# Shaping a nanobody against holo-[acyl-carrier-protein] synthase

The target is holo-[acyl-carrier-protein] synthase from a Gammaproteobacteria bacterium, an enzyme that attaches phosphopantetheine to acyl carrier protein. The site is a helical surface where hydrophobic side chains lie among positively charged ones.

Target sequence: MIAGMGVDLAEVSRFAILLSRFGYRAAEKILGVEERDQFSSASRQDVFIAKRWAVKEAFGKALGTGIAQGVTLPQIQVCYGSSGEPGLVFDGAAEQVLSARNIDRHYVSISDERLADGSTLVCAVVILERSS

Starting nanobody: QVQLVESGGGLVQAGGSLRLSCAASRSLSGNYIMGWYRQAPGKQRELVADIDDDGSTKYADSVKGRFTIARDNAKNTAYLQMNSLKPEDTAVYYCNALSIDEAGRQLWGQGTQVTVSS

Predicted structure:
């Protein structure tokens, strides 16, 4: 049974600004520990962080609460399977909320598109599911 | 939404001092960097100083040792103490805030004029 669905759009240029002004502290506030290691070696750190932001915001929308009530962005880590498929790993309050609501499956899709004005837009979708 | 209001600008003789204030309309959580930019006529807006939520500061080379930025989180206010002012410091000074919670959206004040006479 679908327990929730969320979509989020993020402009990459806003994350370039965040990185310029906050430096690595932007990564600390948005990314979990495993994601920070990957971030350090990413060729486009602005795209990397924008994609993770969009997925995590979409997750908050799928929960129906947003990123709130003890749930933080670092608790929601984006990971990739052997075929390159995106997924999520949770800890802290995020894991506890999913357990309390019997949410045991999730689906993630991420896409990006360069727009006519040269900017890049990221779209992320998260679907949450509970087994009957 | 956060609104930023600058104050403290004016006319001052070279070598003098001014203190600029930037008041935010609501609490600035630990997710904001506050800063000051300036723009002289015919020039691009440039960073003067900023201060993040843990108190770390950055300064433009042209103002190091003369300007000090501070923040008072209880008053939702950032301050720029400008000492040893020079005519080349003459500009409109703008307060800026940048929030992670807003995905990098910048907030700008209306600006306050600082004029340094020789």
């Amino acid at each position: 049974m679908i327990a929730g669905m969320g979509v989020d759009l993020a402009e990459v240029s806003r994350f370039a600004i965040l990185l310029s002004r906050f430096g690595y502290r932007a990564a600390e506030k948005i990314l979990g520990v495993e994601e920070r290691d990957q971030f350090s070696s990413a060729s486009r750190q602005d795209v990397f962080i924008a994609k993770r932001w969009a997925v995590k915001e979409a997750f908050g929308k799928a929960l129906g609460t947003g990123i709130a009530q003890g749930v933080t962005l670092p608790q929601i880590q984006v990971c990739y399977g052997s075929s390159g498929e995106p997924g999520l790993v949770f800890d802290g309050a995020a894991e506890q909320v999913l357990s309390a609501r019997n949410i045991d499956r999730h689906y993630v899709s991420i896409s990006d598109e360069r727009l006519a004005d040269g900017s890049t837009l990221v779209c992320a979708v998260v679907i949450l599911e509970r087994s009957s | 939404q956060v609104q930023l209001v600058e104050s403290g600008g004016g006319l001052v003789q070279a070598g003098g001092s001014l203190r600029l204030s930037c008041a935010a309309s609501r609490s600035l959580s630990g997710n904001y960097i506050m800063g000051w930019y300036r723009q002289a006529p015919g020039k691009q807006r440039e960073l003067v100083a900023d201060i993040d939520d843990d108190g770390s500061t950055k300064y433009a080379d042209s103002v190091k040792g003369r300007f000090t930025i501070a923040r008072d989180n209880a008053k939702n206010t950032a301050y720029l103490q400008m000492n040893s002012l020079k005519p080349e410091d003459t500009a409109v000074y703008y307060c800026n805030a940048l929030s992670i919670d807003e995905a990098g959206r910048q907030l700008w004040g209306q600006g306050t004029q600082v004029t340094v006479s020789s």

Numbering is sequential along each chain. At the start, the binder's CDR2 aspartates D50, D52 and D53 form salt bridges with target R21, R25 and K29. In CDR3, L98 and I100 cover a patch around target L18 and F22.

Every structure and binding outcome here comes from computational prediction, not measurement. Each trial makes one or more swaps in the incumbent, the best binder so far.

## The loops around the hydrophobic patch

Trial 1 makes A103G in CDR3, where alanine rests against target F15 and W53. The variant shows far better predicted binding and becomes the incumbent. G103 trades that packing for a backbone hydrogen bond to target R14, and binder D101 gains a salt bridge to target K29, although some polar contacts elsewhere go. Glycine's flexibility probably lets the loop settle differently.

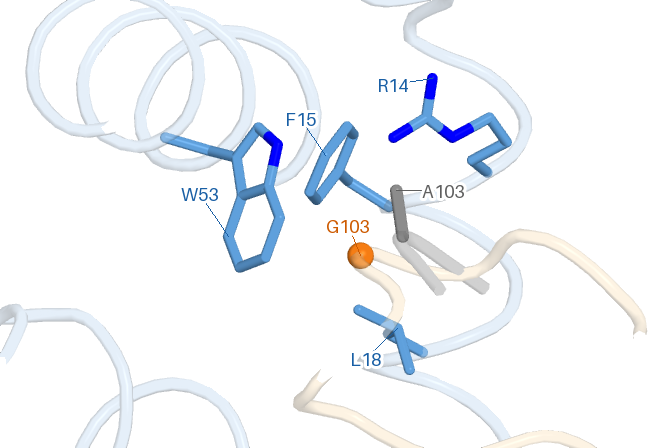
A103G beside target R14, F15 and W53, with the old side chain gray, the new one orange and target residues blue. In every panel, a dashed line is a polar contact in that particular model; the text follows the consensus of the predictions, so the two can differ.

Trial 2 is N31T/L98E/R105G. N31 in CDR1 touches target F22 and R25, L98 touches target R21 and F22, and R105 in CDR3 lies against target R14. Under these swaps, predicted binding is far worse. The pose shifts: T31 meets target K29, G105 has no stable partner, and E98 pairs with target R21 in place of binder D50. Putting a charge on the hydrophobic patch may contribute.

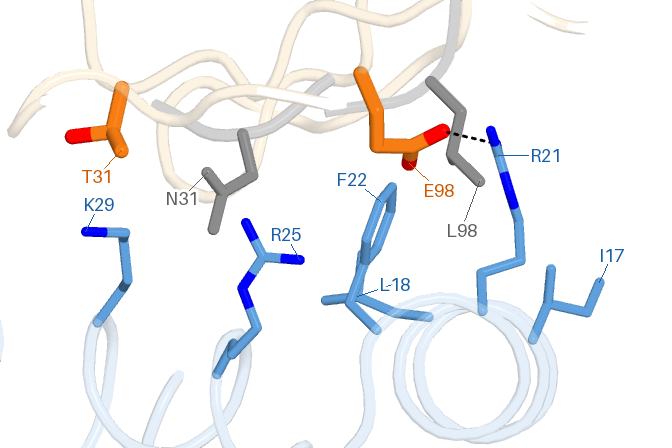
L98E and N31T near target L18, R21, F22 and K29.

Trial 3, D53E, lengthens an acid paired with target R25. The way I see it, this is a non-event for predicted binding, and the incumbent stays. E53 holds no lasting contact, and binder D101 loses its bridge to target K29. The contacts do not explain why this costs so little.

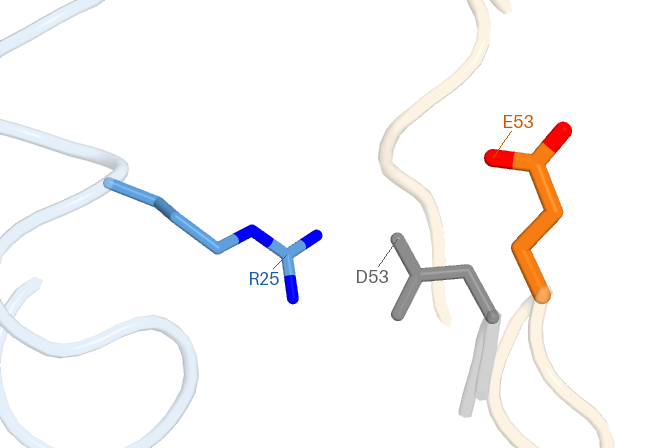
D53E beside target R25.

Trial 4 is G30Y/I33M/R105M. In CDR1, G30 grazes target K29 and I33 sits on target R21 and F22, while R105 meets target R14. Binding-wise, the variant is predicted to be impaired. Y30 finds no steady partner, M33 keeps the same neighbours, and M105 only brushes target R14, which also loses its bond to binder G103. That loosening could be responsible.

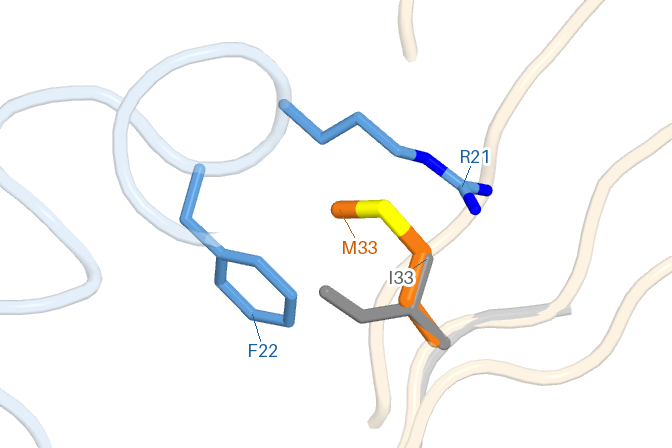
I33M at target R21 and F22, with the old binder laid onto the new pose.

Trial 5 is N31Q/E102N/R105D. N31 contacts target F22 and R25, E102 in CDR3 skims target R14 and W53, and R105 leans on target R14. If these swaps are made, binding is expected to be far poorer. No reliable pose emerges, so there is no evidence that D105 pairs with the target's arginine.

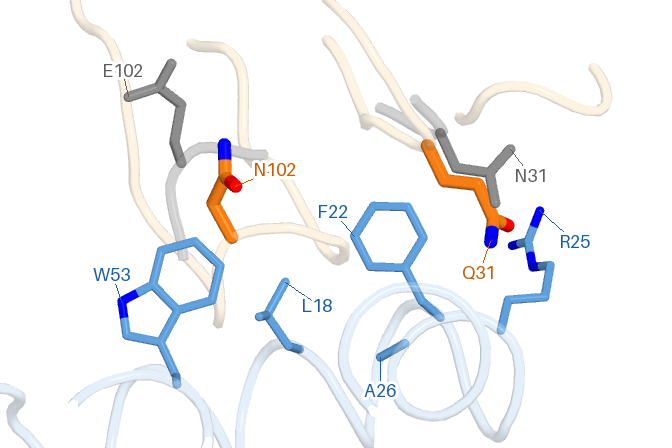
N31Q and E102N laid onto the earlier pose, near target F22, R25 and W53.

Trial 6 is D53L/S99T/I100L. D53 pairs with target R25, S99 in CDR3 brushes target L18 and F22, and I100 nestles among target F22, A26, K29 and I30. The variant shows far poorer predicted binding. Its placement is uncertain, leaving the lost charge and altered branching as possible causes.

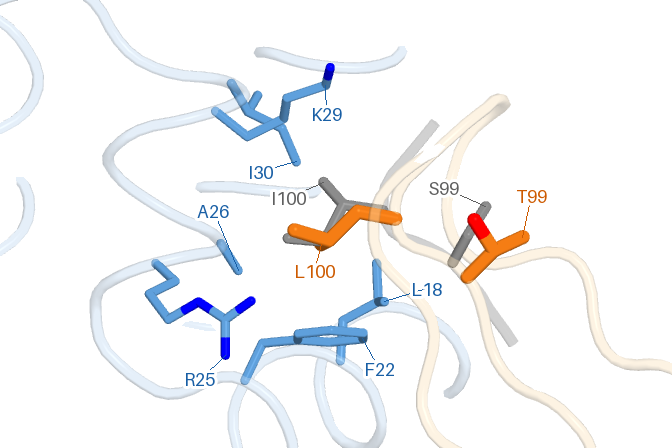
I100L and S99T near target L18, F22, A26, K29 and I30.

Trial 7, Y32D/S99N/G104Y, changes three light contacts: Y32 in CDR1 with target F22, S99 with target L18 and F22, and G104 in CDR3 with target R14 and L18. Under these swaps, modelled binding is far worse, with no dependable pose. These residues may help shape the loops despite touching so little.

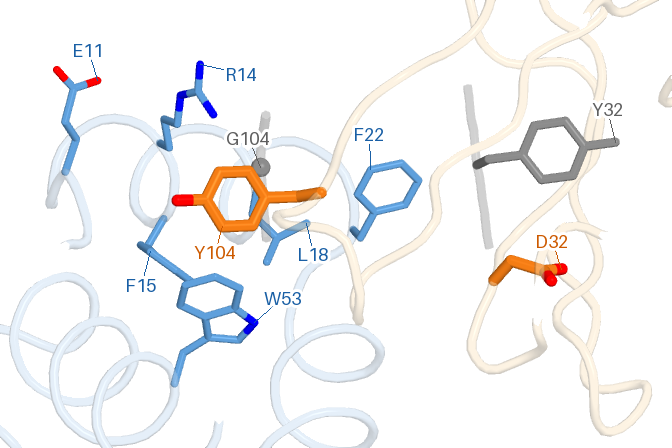
G104Y and Y32D near target R14, L18 and F22.

## CDR3 and the basic rim

Trial 8, D101S, removes the acid paired with target K29. I read the prediction as a large loss for binding. S101 merely grazes target W53, and binder I100 loses touch with target A26. In this incumbent, the salt bridge probably helps hold CDR3 in place.

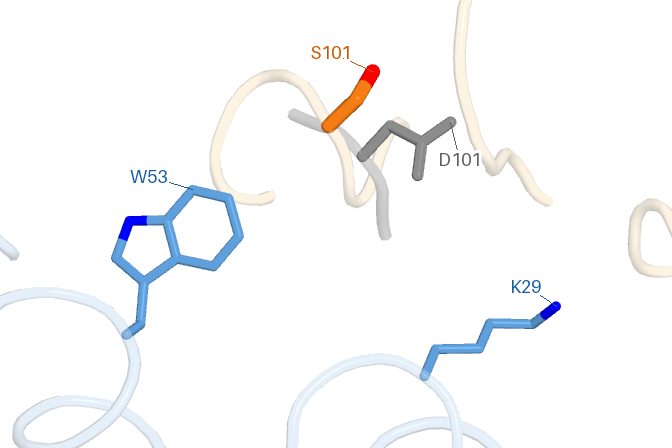
D101S beside target K29 and W53.

Trial 9 is I100L/G103A/R105A. I100 fits among target F22, A26, K29 and I30, while G103 and R105 both engage target R14. Binding-wise, the variant is predicted to be severely impaired, and it cannot be placed reliably. Undoing the glycine from trial 1 plausibly contributes, though its share is unknown.

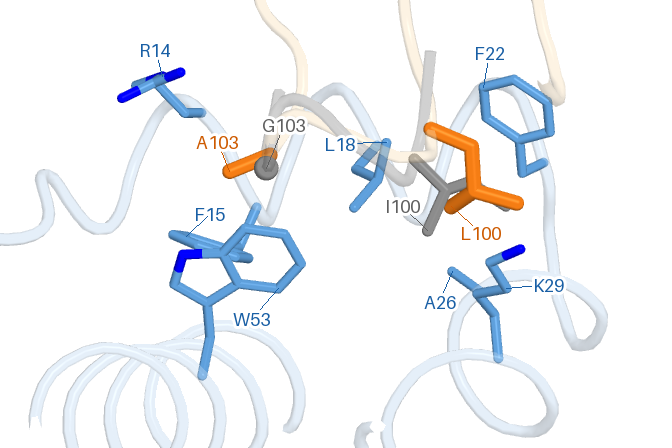
I100L and G103A near target R14, F22, K29 and W53.

Trial 10 makes R105A alone, removing a positive charge that lies against the likewise positive target R14. With this swap, binding is expected to be poorer. A105 scarcely reaches that arginine, and binder I100 again loses target A26. The long side chain's packing seems to outweigh any repulsion.

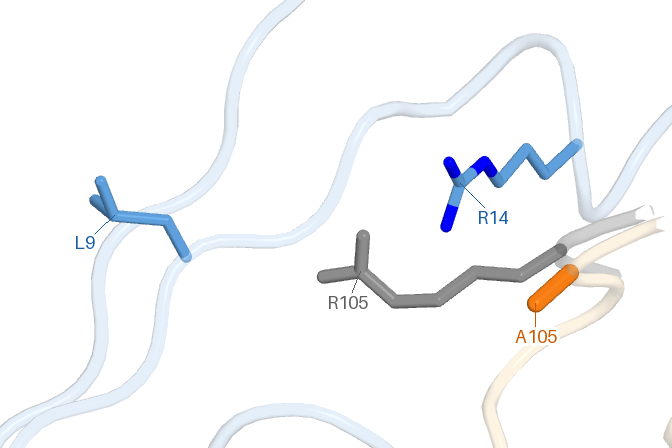
R105A beside target L9 and R14.

## The centre, around target R21 and F22

Trial 11 is I33V/D50I/D101W. I33 covers target R21 and F22, while D50 and D101 bridge to target R21 and K29 respectively. The variant shows far poorer computed binding and has no trustworthy pose. Replacing two paired acids with hydrophobic residues is a likely cause.

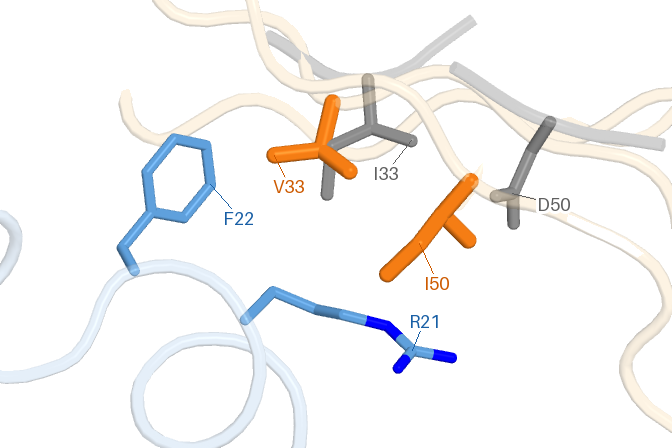
I33V and D50I beside target R21 and F22.

Trial 12, I100M, replaces the branched side chain lodged among target F22, A26, K29 and I30. Under I100M, predicted binding is worse. Methionine adds target L18 and R25 but gives up target I30. A compact, beta-branched residue may fit this spot better than a long, flexible one.

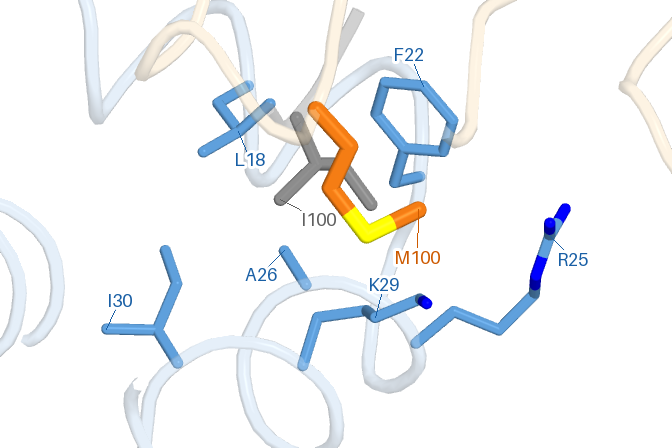
I100M among target L18, F22, R25, A26, K29 and I30.

Trial 13, D50G, deletes the side chain paired with target R21. As I see it, this is a large loss for predicted binding. No convincing pose remains after this single swap, which suggests that the salt bridge anchors the binder.

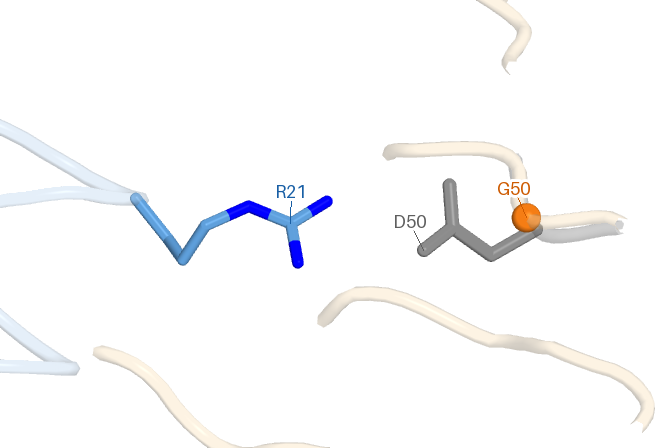
D50G laid onto the earlier pose, beside target R21.

Trial 14 is L98E/S99R/D101A. L98 lies on target R21 and F22, S99 skims target L18 and F22, and D101 pairs with target K29. Binding-wise, the modelled variant is greatly impaired, and its pose is unresolved. New charges at the hydrophobic patch and the missing bridge could each matter.

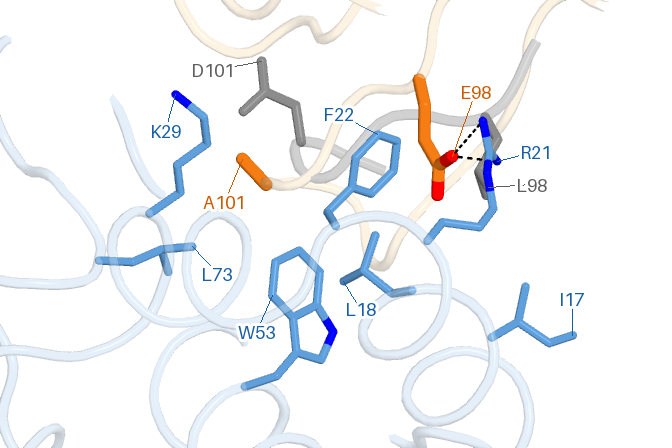
L98E and D101A near target L18, R21, F22 and K29.

Trial 15 is I33G/S56I/L98I. I33 and L98 both press on target R21 and F22, while S56 in CDR2 has no stable contact. If these swaps are made, binding is expected to be better, and the variant becomes the incumbent. I98 extends its reach to target I17 and L18, G33 makes only glancing contact, and I56 has no steady partner. Binder D52 now meets target F22, and binder K58 hydrogen-bonds to the backbone of target S20, while binder D101 loses its salt bridge. Removing bulk at binder position 33 may let CDR2 approach, but no swap is isolated.

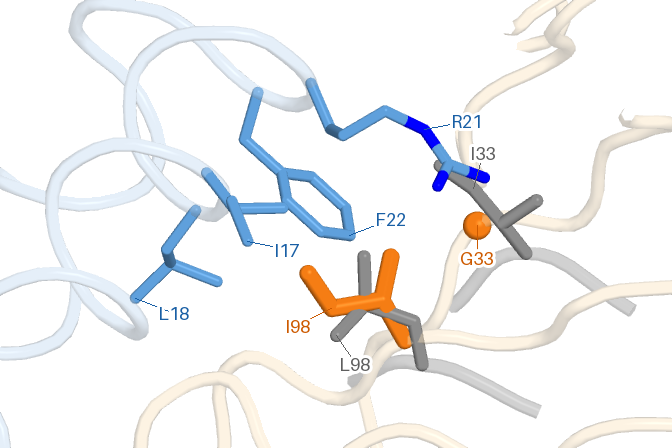
L98I and I33G beside target I17, L18, R21 and F22.

Trial 16 is G33D/D54N/I98E. G33 grazes target R21 and F22, D54 in CDR2 pairs with target R25, and I98 covers target I17, L18, R21 and F22. The variant shows far poorer predicted binding, with no reliable placement. It removes an acid from the basic rim and adds acids at the hydrophobic centre, probably a poor exchange.

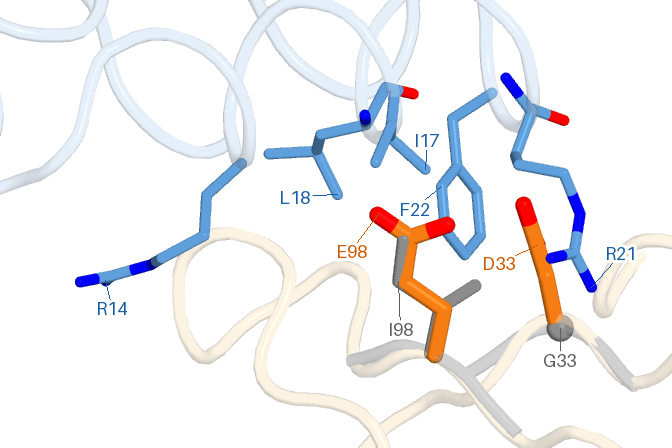
I98E and G33D laid onto the earlier pose, near target L18, R21 and F22.

## The surface near target I30 and W53

Trial 17 is N31V/I100V/D101A. In this incumbent, N31 hydrogen-bonds to target R25, I100 contacts target L18, F22, K29 and I30, and D101 only brushes target W53. Under these swaps, predicted binding is far better, giving a new incumbent. V31 has no steady contact, A101 skims target W53 and E57, and V100 gains a backbone hydrogen bond to target W53. Binder Y32 settles onto target F22 and A26, bonding to the latter's backbone, while binder G103 lets go of target R14. The gain may come from CDR1 and CDR3 reseating together. Unlike in trial 8, D101 has no salt bridge to lose.

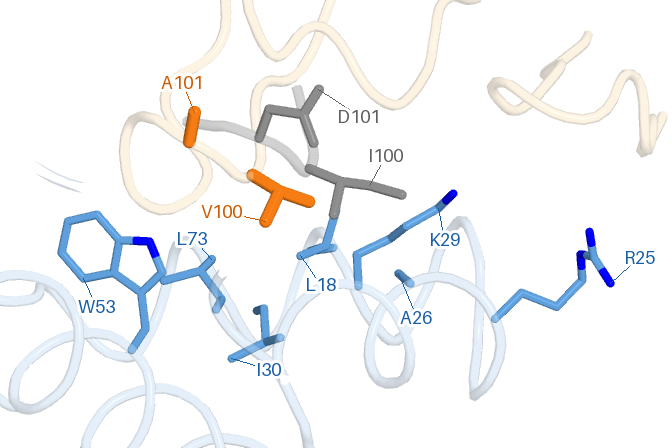
I100V and D101A near target L18, K29, I30 and W53.

Trial 18, V100I, restores isoleucine where valine touches target L18, K29 and I30 and bonds through its backbone to target W53. I read this as a gain for predicted binding, and the swap is kept. I100 retains those contacts, while binder Y32 reaches target L18 and binder D54 gains a bridge to target K29. The extra carbon probably fills the space more snugly.

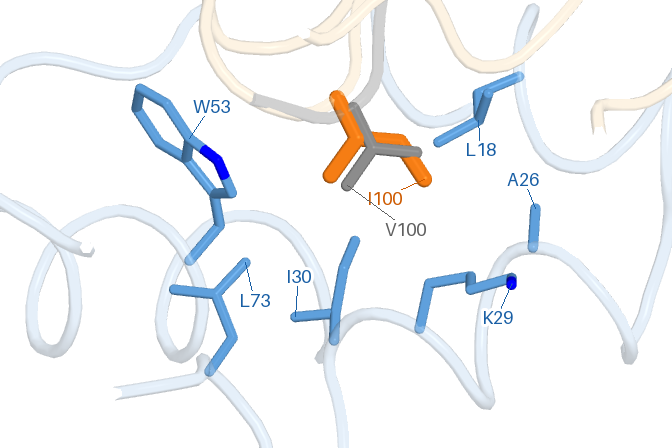
V100I among target L18, K29, I30 and W53.

## The whole interface

The best design comes from trial 18 and carries N31V/I33G/S56I/L98I/D101A/A103G. It is predicted to bind far better than the start, with a confidently modelled interface.

Final nanobody: QVQLVESGGGLVQAGGSLRLSCAASRSLSGVYGMGWYRQAPGKQRELVADIDDDGITKYADSVKGRFTIARDNAKNTAYLQMNSLKPEDTAVYYCNAISIAEGGRQLWGQGTQVTVSS

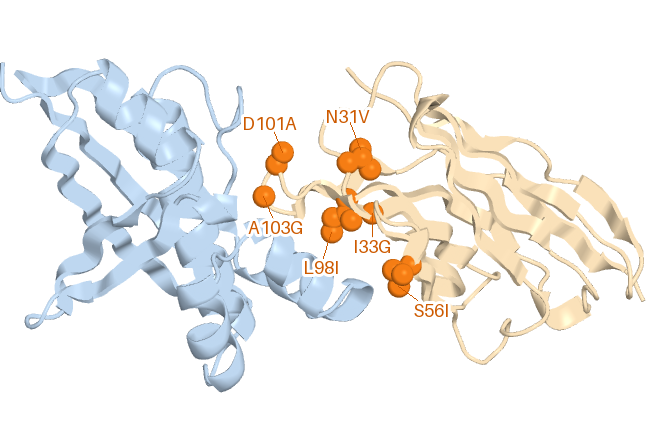
The final complex, with the target pale blue, the binder pale orange and side chains that differ from the start as orange spheres.

The predictions favor a hydrophobic centre with acids around it. Binder Y32, I98 and I100 cover target L18, F22, A26 and I30, with isoleucine preferred over valine or methionine at binder position 100. Binder D50 anchors target R21, supported by Y37, K58, N96 and Q106. Binder D52, D53 and D54 answer the charges of target R25 and K29, and binder I56 lies against target R25.

The predictions also favor glycine at binder position 103 and, within their groups of swaps, small residues at 33 and 101. They argue against acids at binder position 98, against removing D50, and against removing D101 while it holds a salt bridge. Nor do they support trimming binder R105 merely because a like charge sits nearby.